The target was a PemK/MazF family toxin from a type II toxin-antitoxin system of Pseudonocardiales, possibly one domain of the full protein. Its site comprised a long loop near the N-terminus, neighboring strands and a short helical turn. The binder was an antibody Fv.

Target sequence: MIRRGEVWAYKPVIPRPGISTLRLIVSADALNAAEHLNHVLAVHILDQDLESELLAPRIGEHGWALVTTVERVVRSRLIEKVGEATSAEIAQVTNGLRVALALDPPPA

Starting binder: VH: QVQLQQSGAELVRPGTSVKISCKASGYTSKNYFIGWVKQRPGHGLEWIGDILISSRVTNYNEKFKGKATLTADTSSSTAYMQLSSLTSEDSAVYFCATGYGIRYYWGQGTTLTVSS VL: DIQMTQSSSSFSVSLGDRTTITCKASEDIDEYLAWFQQKPGNAPRLLISGASNLHTGVPSRFSGSGSGKDYTLSITSLQTEDVATYYCQQTFGAIDTFGGGTKLEIK

Structure prediction before any mutation:
Amino acid sequence: MIRRGEVWAYKPVIPRPGISTLRLIVSADALNAAEHLNHVLAVHILDQDLESELLAPRIGEHGWALVTTVERVVRSRLIEKVGEATSAEIAQVTNGLRVALALDPPPA
Amino acid sequence: QVQLQQSGAELVRPGTSVKISCKASGYTSKNYFIGWVKQRPGHGLEWIGDILISSRVTNYNEKFKGKATLTADTSSSTAYMQLSSLTSEDSAVYFCATGYGIRYYWGQGTTLTVSS
Amino acid sequence: DIQMTQSSSSFSVSLGDRTTITCKASEDIDEYLAWFQQKPGNAPRLLISGASNLHTGVPSRFSGSGSGKDYTLSITSLQTEDVATYYCQQTFGAIDTFGGGTKLEIK
């Protein structure tokens, strides 16, 4: 149902003025499919370009996925799928997350 | 600051429809939900549904599907709720609200009276 | 969807006393719970979010606790301005359902 790379409209649990209501799903599909888990992992899609292809790559016409906003989101508050990132966009986000979390680089 | 201004009280006959409005001001973006709440004397608060102002994505309490229709005018930051096939059970105060959790802003309420 | 039950519809309490108001969810809501105070003729006022986080400007005599399905709102040293109806609301599900309310009265 929920899949990695999907863009969803999300009801924030603790809303603030200006908080994004768009989320790009970044958790693995094995985790997304585990219905007993109340949360999945997502990053915020912002409506302003932060001029960083590494940390905030563009996601189609939806905006910019700031990877440092990675958080758990409540599964039941993902209201509607509104789009999908392309394979290239997902790869860009994956690379930004790898750098931000200091994960090992992929094999050469 | 954020303010929610609702349309005025309505007195209507059974079987008709009514549309009430909620205008938001003081937000710097359109990316927020406006929720709608029904309150009848002795029945407490009932969440009807909500709408994201920017995209007009809606989410309804199952109890109110077919009764309430939520729409919005994104350019004016105005949410609307239409109530159809009115009965005396629809007589209530209706609130719009924005924010989830820590910060809630409520409209002043719109009293709907359905009488023959 | 998620049902919220407040088992007592009203309490009569004395000024200065401690009182607790309970709220039970039909499923585990992982502390995504808010408490509201409402006085007649007014919109509700947020007191507590996230089960225990006191909202800015709310007196410290209010506190919230709980986990899983079971939550409480506590008022210590009850004052006359605390006469109101209190609602819990879950913010875990897609629909933000309320409890039935608990009216607090002074004897």

All structures and binding outcomes here were computed, not measured. Numbering runs sequentially along each chain. Residues marked heavy or light belong to the binder, and all others to the target. Each candidate was built from and compared with the incumbent, the best design so far.

## Candidate 1

With phenylalanine in place of heavy Tyr100 and proline in place of light Ala94, the variant was predicted to bind about as tightly as the incumbent. In CDR-H3, the tyrosine had grazed Pro15, whereas phenylalanine rested against Pro17. In CDR-L3, proline preserved the backbone hydrogen bond to Lys11. Neither edit was kept.

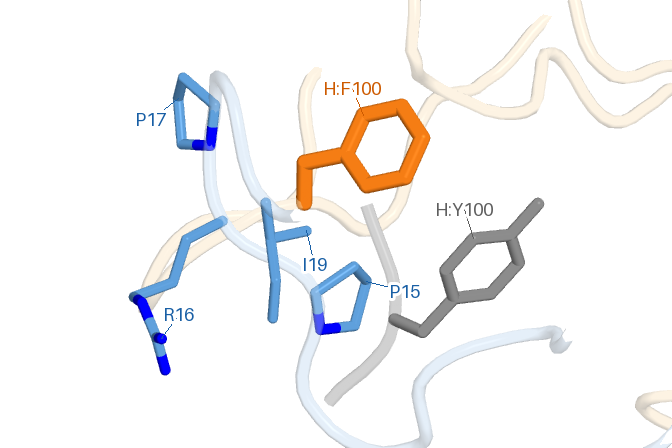
Phenylalanine (orange) in place of heavy Tyr100 (gray) near target Pro15 and Pro17 (blue), with the old binder laid onto the new pose. In every panel, a dashed line is a polar contact in that particular model; some don't hold up in repeat predictions, and the text doesn't count them.

## Candidate 2

Modeling suggested that tryptophan in place of heavy Val57, with methionine in place of light Tyr32, cost much affinity. No reliable pose emerged. The CDR-H2 valine had lain against Glu80, while the CDR-L1 tyrosine had packed against Val13, His39 and Val74 and hydrogen-bonded to His39. Either added bulk or the lost tyrosine could have been responsible.

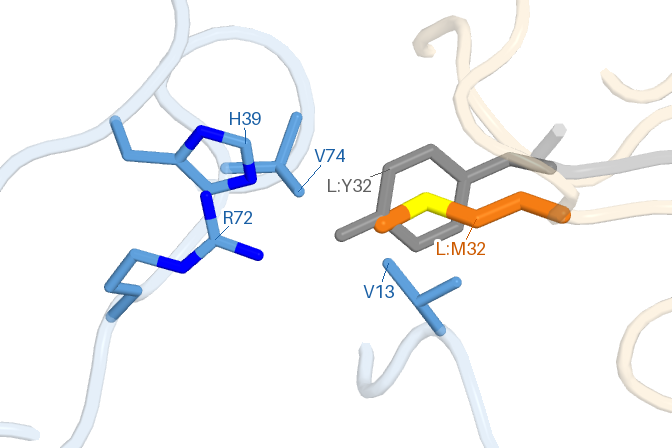
Methionine in place of light Tyr32, with Val13, His39 and Val74.

## Candidate 3

Given serine in place of light Thr91, the binder was expected to bind no differently. Both residues hydrogen-bonded to Arg77 through their backbone, so threonine's extra methyl group apparently mattered little. Threonine stayed.

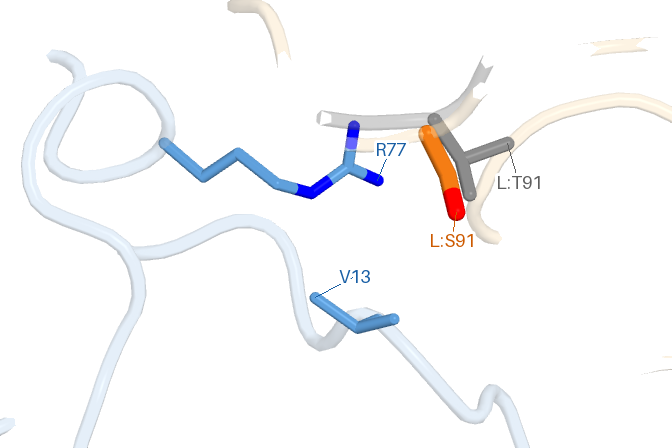
Serine in place of light Thr91, with Val13 and Arg77.

## Candidate 4

The variant with tryptophan in place of heavy Phe33 was predicted to bind far more tightly than the incumbent. In CDR-H1, phenylalanine had packed against Tyr10, Lys11 and Thr21. Tryptophan kept these contacts, reached Ala9 and Ile79, and hydrogen-bonded to the Tyr10 backbone. Its indole offers a broader face and an NH donor, both plausibly useful against the edge of a strand. This became the incumbent.

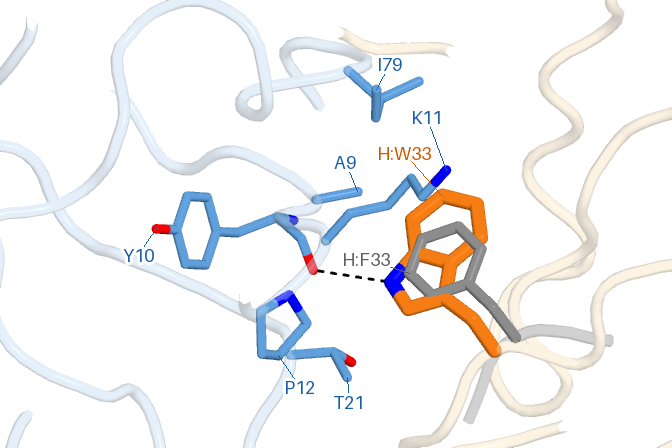
Tryptophan in place of heavy Phe33, with Ala9, Tyr10, Lys11, Thr21 and Ile79.

## Candidate 5

Modeling suggested that affinity held steady with aspartate in place of light Ser49. This framework serine had only brushed Ile14 and Pro15. Aspartate leaned on Pro15 but formed no salt bridge, perhaps explaining why its charge earned nothing. It was not retained.

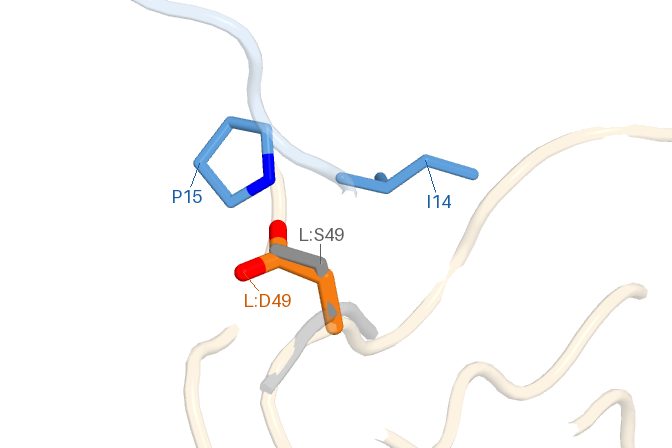
Aspartate in place of light Ser49, with Ile14 and Pro15.

## Candidate 6

Given asparagine in place of light Tyr32, the binder was expected to bind worse. Asparagine still touched Val13 but lost Val74 and both the packing and the hydrogen bond with His39. The small amide was probably too short to span the surface the ring had covered.

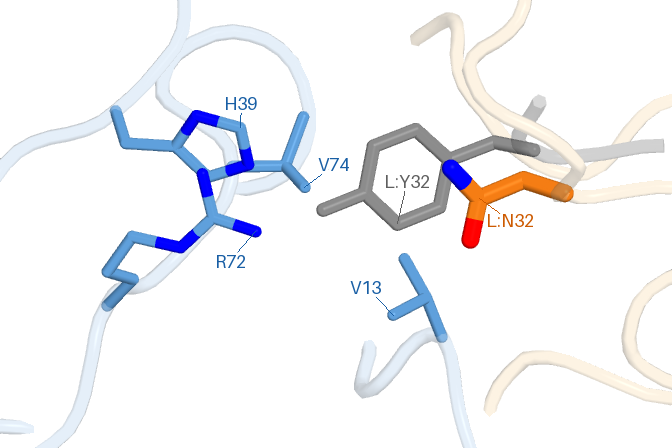
Asparagine in place of light Tyr32, with Val13, His39 and Val74.

## Candidate 7

With glycine in place of light Ser49 and isoleucine in place of light Asp96, the variant was predicted to bind far less tightly. Its placement on the target was uncertain. The serine had made little contact, but the CDR-L3 aspartate had formed salt bridges with Lys11 and Arg77. Removing their counter-charge seemed the likelier cause, although the edits were not separated.

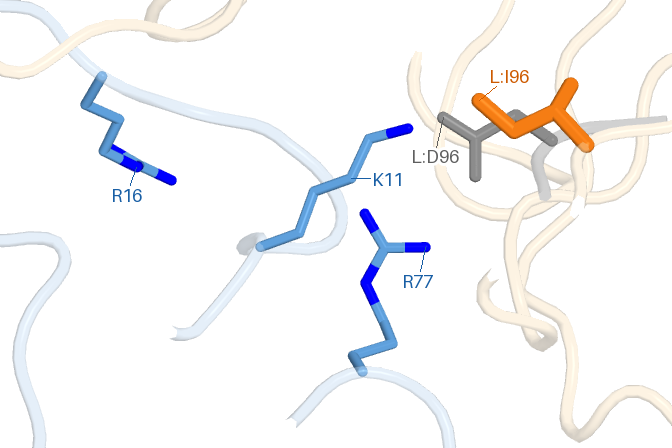
Isoleucine in place of light Asp96, with Lys11, Arg16 and Arg77.

## Candidate 8

Modeling suggested that the binder retained its affinity with phenylalanine in place of light Thr91. The backbone bond to Arg77 persisted, the ring met Val13, and CDR-H3 gained contacts with Pro15 and Arg16. Light Tyr32, however, no longer packed against His39. Gains and losses may have canceled, and the incumbent stood.

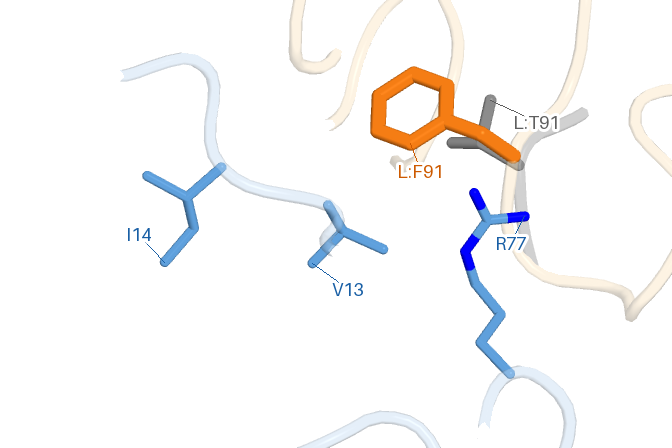
Phenylalanine in place of light Thr91, with Val13, Ile14 and Arg77.

## Candidate 9

Given phenylalanine in place of heavy Asn31, the binder was expected to bind worse. The CDR-H1 asparagine had skimmed Ile19, Ser20, Thr21 and Asp47, whereas the ring pressed on Ser20 and Asp47. Closer contact did not help, possibly because a nonpolar ring shields such polar groups from water without replacing their hydrogen bonds.

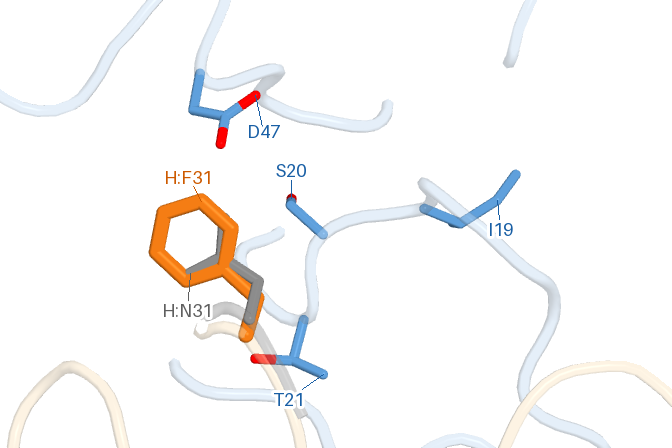
Phenylalanine in place of heavy Asn31, with Ile19, Ser20, Thr21 and Asp47.

## Candidate 10

Taken alone, histidine in place of light Asp96 was predicted to weaken binding greatly. The model could not settle on a pose. Histidine lacks the negative charge that had paired with Lys11 and Arg77, so this single edit strengthened the case that those salt bridges anchored the interface.

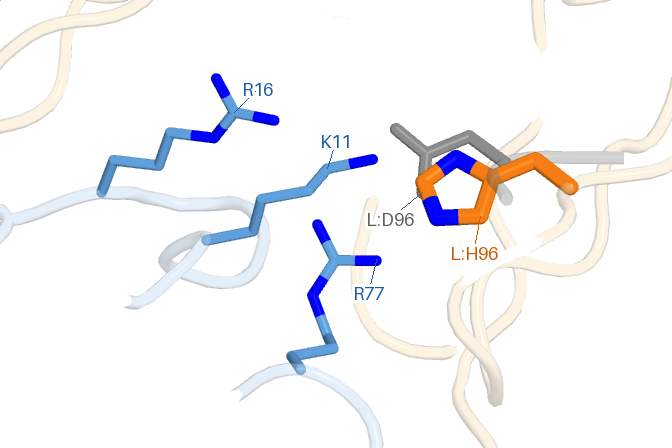
Histidine in place of light Asp96 near Lys11 and Arg77, with the variant laid onto the earlier design's pose.

## Candidate 11

Modeling suggested that the binder gained affinity with phenylalanine in place of heavy Ser29 and glutamine in place of light Thr91. The CDR-H1 serine had grazed Ile19 and Asp47, and phenylalanine made no lasting target contact. Glutamine kept the backbone bond to Arg77 and added a hydrogen bond to the Ile14 backbone, a good use of a long polar side chain.

Elsewhere, heavy Lys30 formed a salt bridge with Asp47 and heavy Leu52 reached Ala9, while heavy Trp33 lost its Tyr10 and Ile79 contacts, hydrogen bond included. Phenylalanine might have acted indirectly by shifting its loop, but neither edit could be credited alone. Both entered the new incumbent.

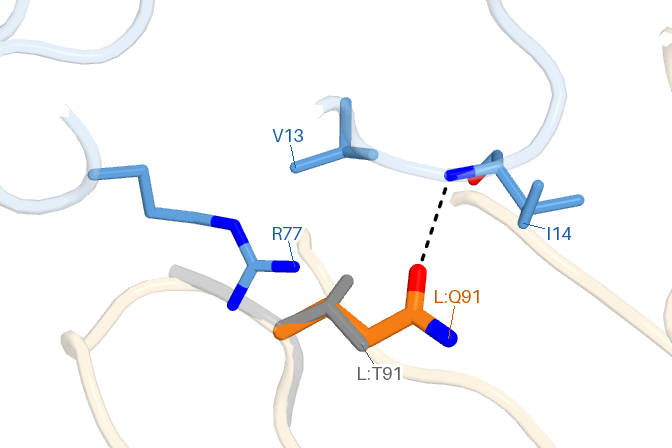
Glutamine in place of light Thr91, with Val13, Ile14 and Arg77.

## Candidate 12

Given asparagine in place of heavy Asp50, the binder was expected to bind far worse. No dependable pose was found. The CDR-H2 aspartate had packed against Lys11 and formed a salt bridge with it. Asparagine is similar in size but neutral, which pointed to charge as the requirement.

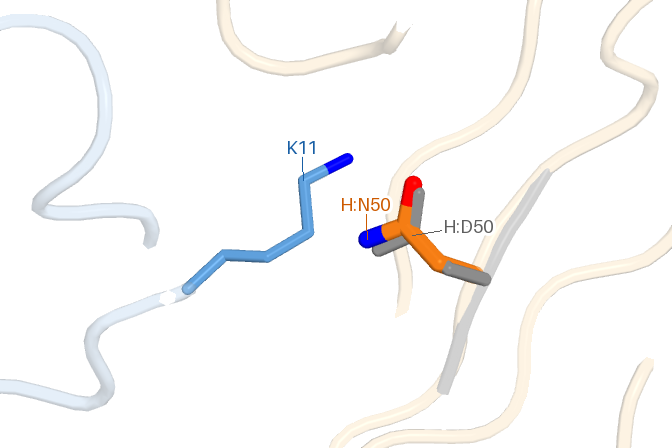
Asparagine in place of heavy Asp50 near Lys11, with the variant laid onto the earlier design's pose.

## Candidate 13

The variant with tryptophan in place of light Tyr32 was predicted to bind less tightly than the incumbent. Tryptophan touched Val13 and Ile14 but gave up His39 and Val74, and light Gln91 lost its bond to Ile14. Since smaller asparagine had also lost His39 and Val74, tyrosine's particular shape and hydroxyl seemed to matter more than size.

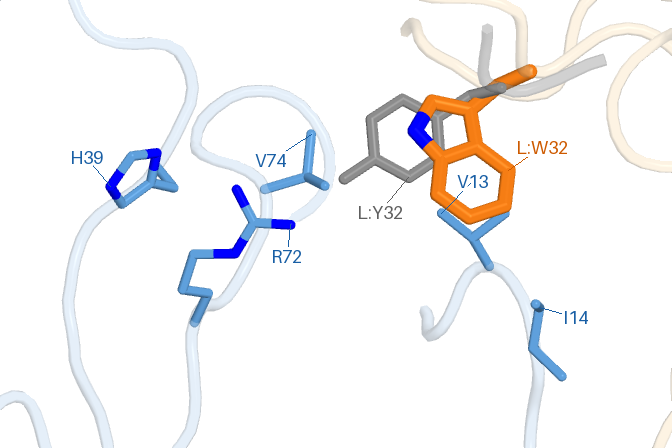
Tryptophan in place of light Tyr32, with Val13, Ile14, His39 and Val74.

## Candidate 14

Modeling suggested that affinity was essentially unchanged with serine in place of light Ala94. The hydrogen bond to Lys11 survived, as it had with proline, presumably because it came from the binder's backbone. Heavy Lys30 lost its packing against Asp47 without evident cost. Alanine stayed.

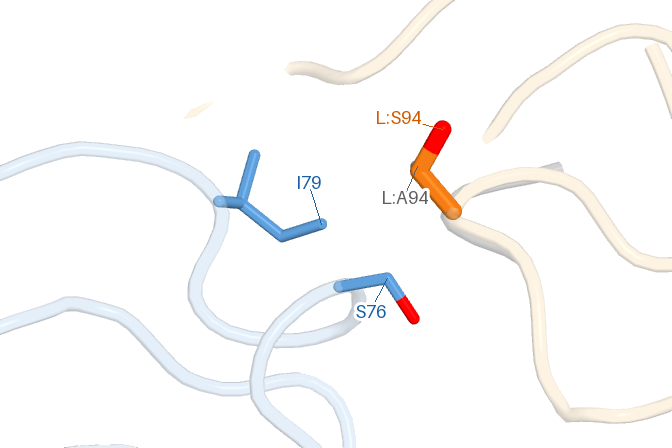
Serine in place of light Ala94, with Ser76 and Ile79.

## Candidate 15

Given aspartate in place of heavy Gly99 and serine in place of light Ala94, the binder was expected to bind worse. Serine again kept the Lys11 bond and had been neutral alone, implicating the CDR-H3 aspartate. Glycine had brushed Ile14, whereas aspartate only grazed Lys11 and Pro12, forming no salt bridge. CDR-H1 gained hydrogen bonds but lost its salt bridge to Asp47. An unpaired charge may have disturbed the fit.

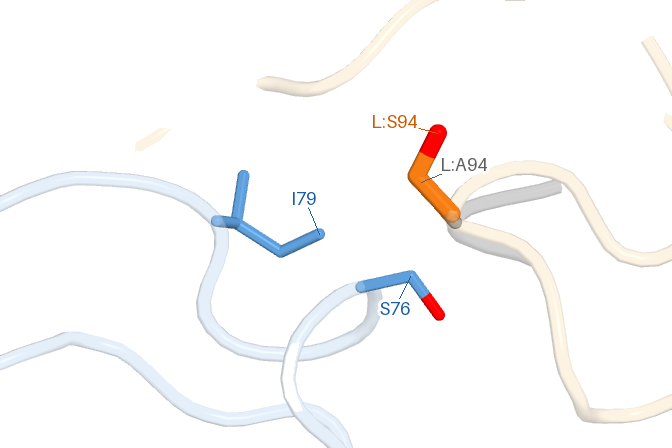
Serine in place of light Ala94, with Ser76 and Ile79.

## Candidate 16

Taken alone, valine in place of heavy Ser54 was predicted to match the incumbent's binding. This CDR-H2 position traded a hydrogen bond to Thr21 for nonpolar packing against Leu22, apparently an even exchange. Serine was kept.

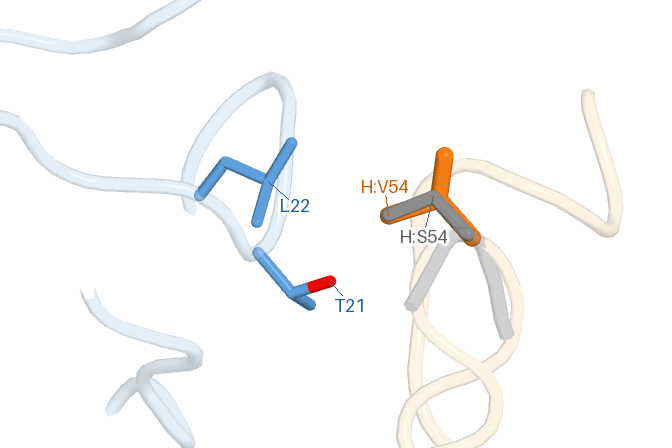
Valine in place of heavy Ser54, with Thr21 and Leu22.

## Candidate 17

Modeling suggested a large loss of affinity with aspartate in place of heavy Tyr32 and proline in place of light Asp96. The CDR-H1 tyrosine had hydrogen-bonded to the Gly18 backbone, while its replacement held no stable contact. Proline merely brushed Lys11, and both salt bridges vanished. Heavy Trp33 recovered Tyr10 and Ile79, evidently without compensating. The result fitted the other light Asp96 replacements, though both edits may have contributed.

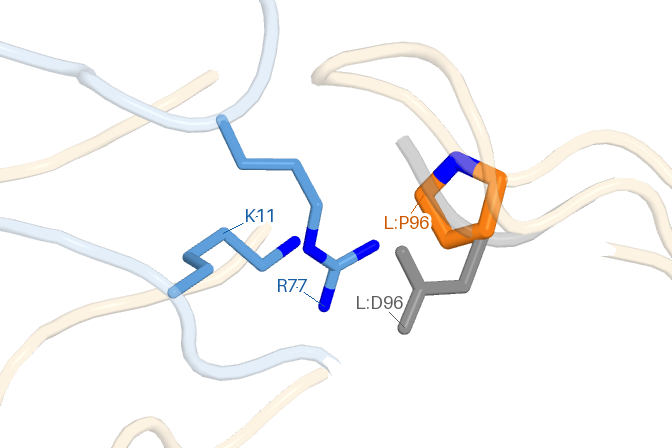
Proline in place of light Asp96, with Lys11 and Arg77.

## Candidate 18

Given methionine in place of heavy Val57, the binder was expected to bind worse. Valine had by then nestled against Ala9, Ile79 and Glu80. Methionine lost Ala9, and nearby heavy Leu52 lost Ile79. A compact, branched side chain probably suited this spot better than a long, flexible one.

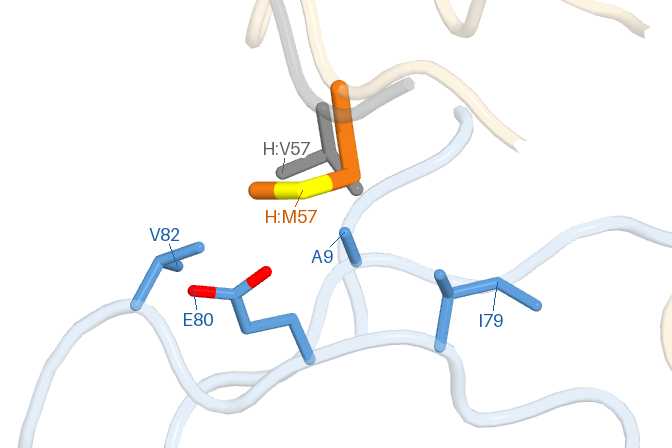
Methionine in place of heavy Val57, with Ala9, Ile79 and Glu80.

## The resulting design

Candidate 11 was the best overall, carrying heavy Phe29, heavy Trp33 and light Gln91. It had a confidently modeled interface and was predicted to bind far better than the starting design.

Final binder: VH: QVQLQQSGAELVRPGTSVKISCKASGYTFKNYWIGWVKQRPGHGLEWIGDILISSRVTNYNEKFKGKATLTADTSSSTAYMQLSSLTSEDSAVYFCATGYGIRYYWGQGTTLTVSS VL: DIQMTQSSSSFSVSLGDRTTITCKASEDIDEYLAWFQQKPGNAPRLLISGASNLHTGVPSRFSGSGSGKDYTLSITSLQTEDVATYYCQQQFGAIDTFGGGTKLEIK

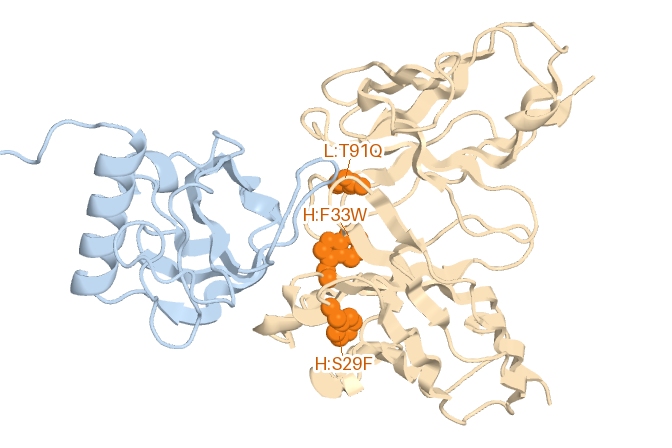
The final complex, with the target pale blue, the binder pale orange and side chains that differ from the start as orange spheres.

## What this target wants

The predictions favored, above all, negative charge at heavy Asp50 and light Asp96, facing Lys11 and, for the latter, Arg77. They also favored tryptophan at heavy 33 against Lys11, tyrosine at light 32 across Val13, His39 and Val74, and compact valine at heavy 57 beside Ala9 and Ile79. Light Gln91 and heavy Phe29 were favored as a pair, accompanied by a hydrogen bond to Ile14 and a salt bridge from heavy Lys30 to Asp47.

Light 91 to 94 held Lys11, Ser76 and Arg77 through backbone hydrogen bonds, and light 91 and 94 tolerated varied side chains. The predictions argued against neutralizing either anchoring aspartate, replacing light Tyr32, lengthening heavy Val57, setting a nonpolar ring at heavy 31 or, probably, adding an acid at heavy 99.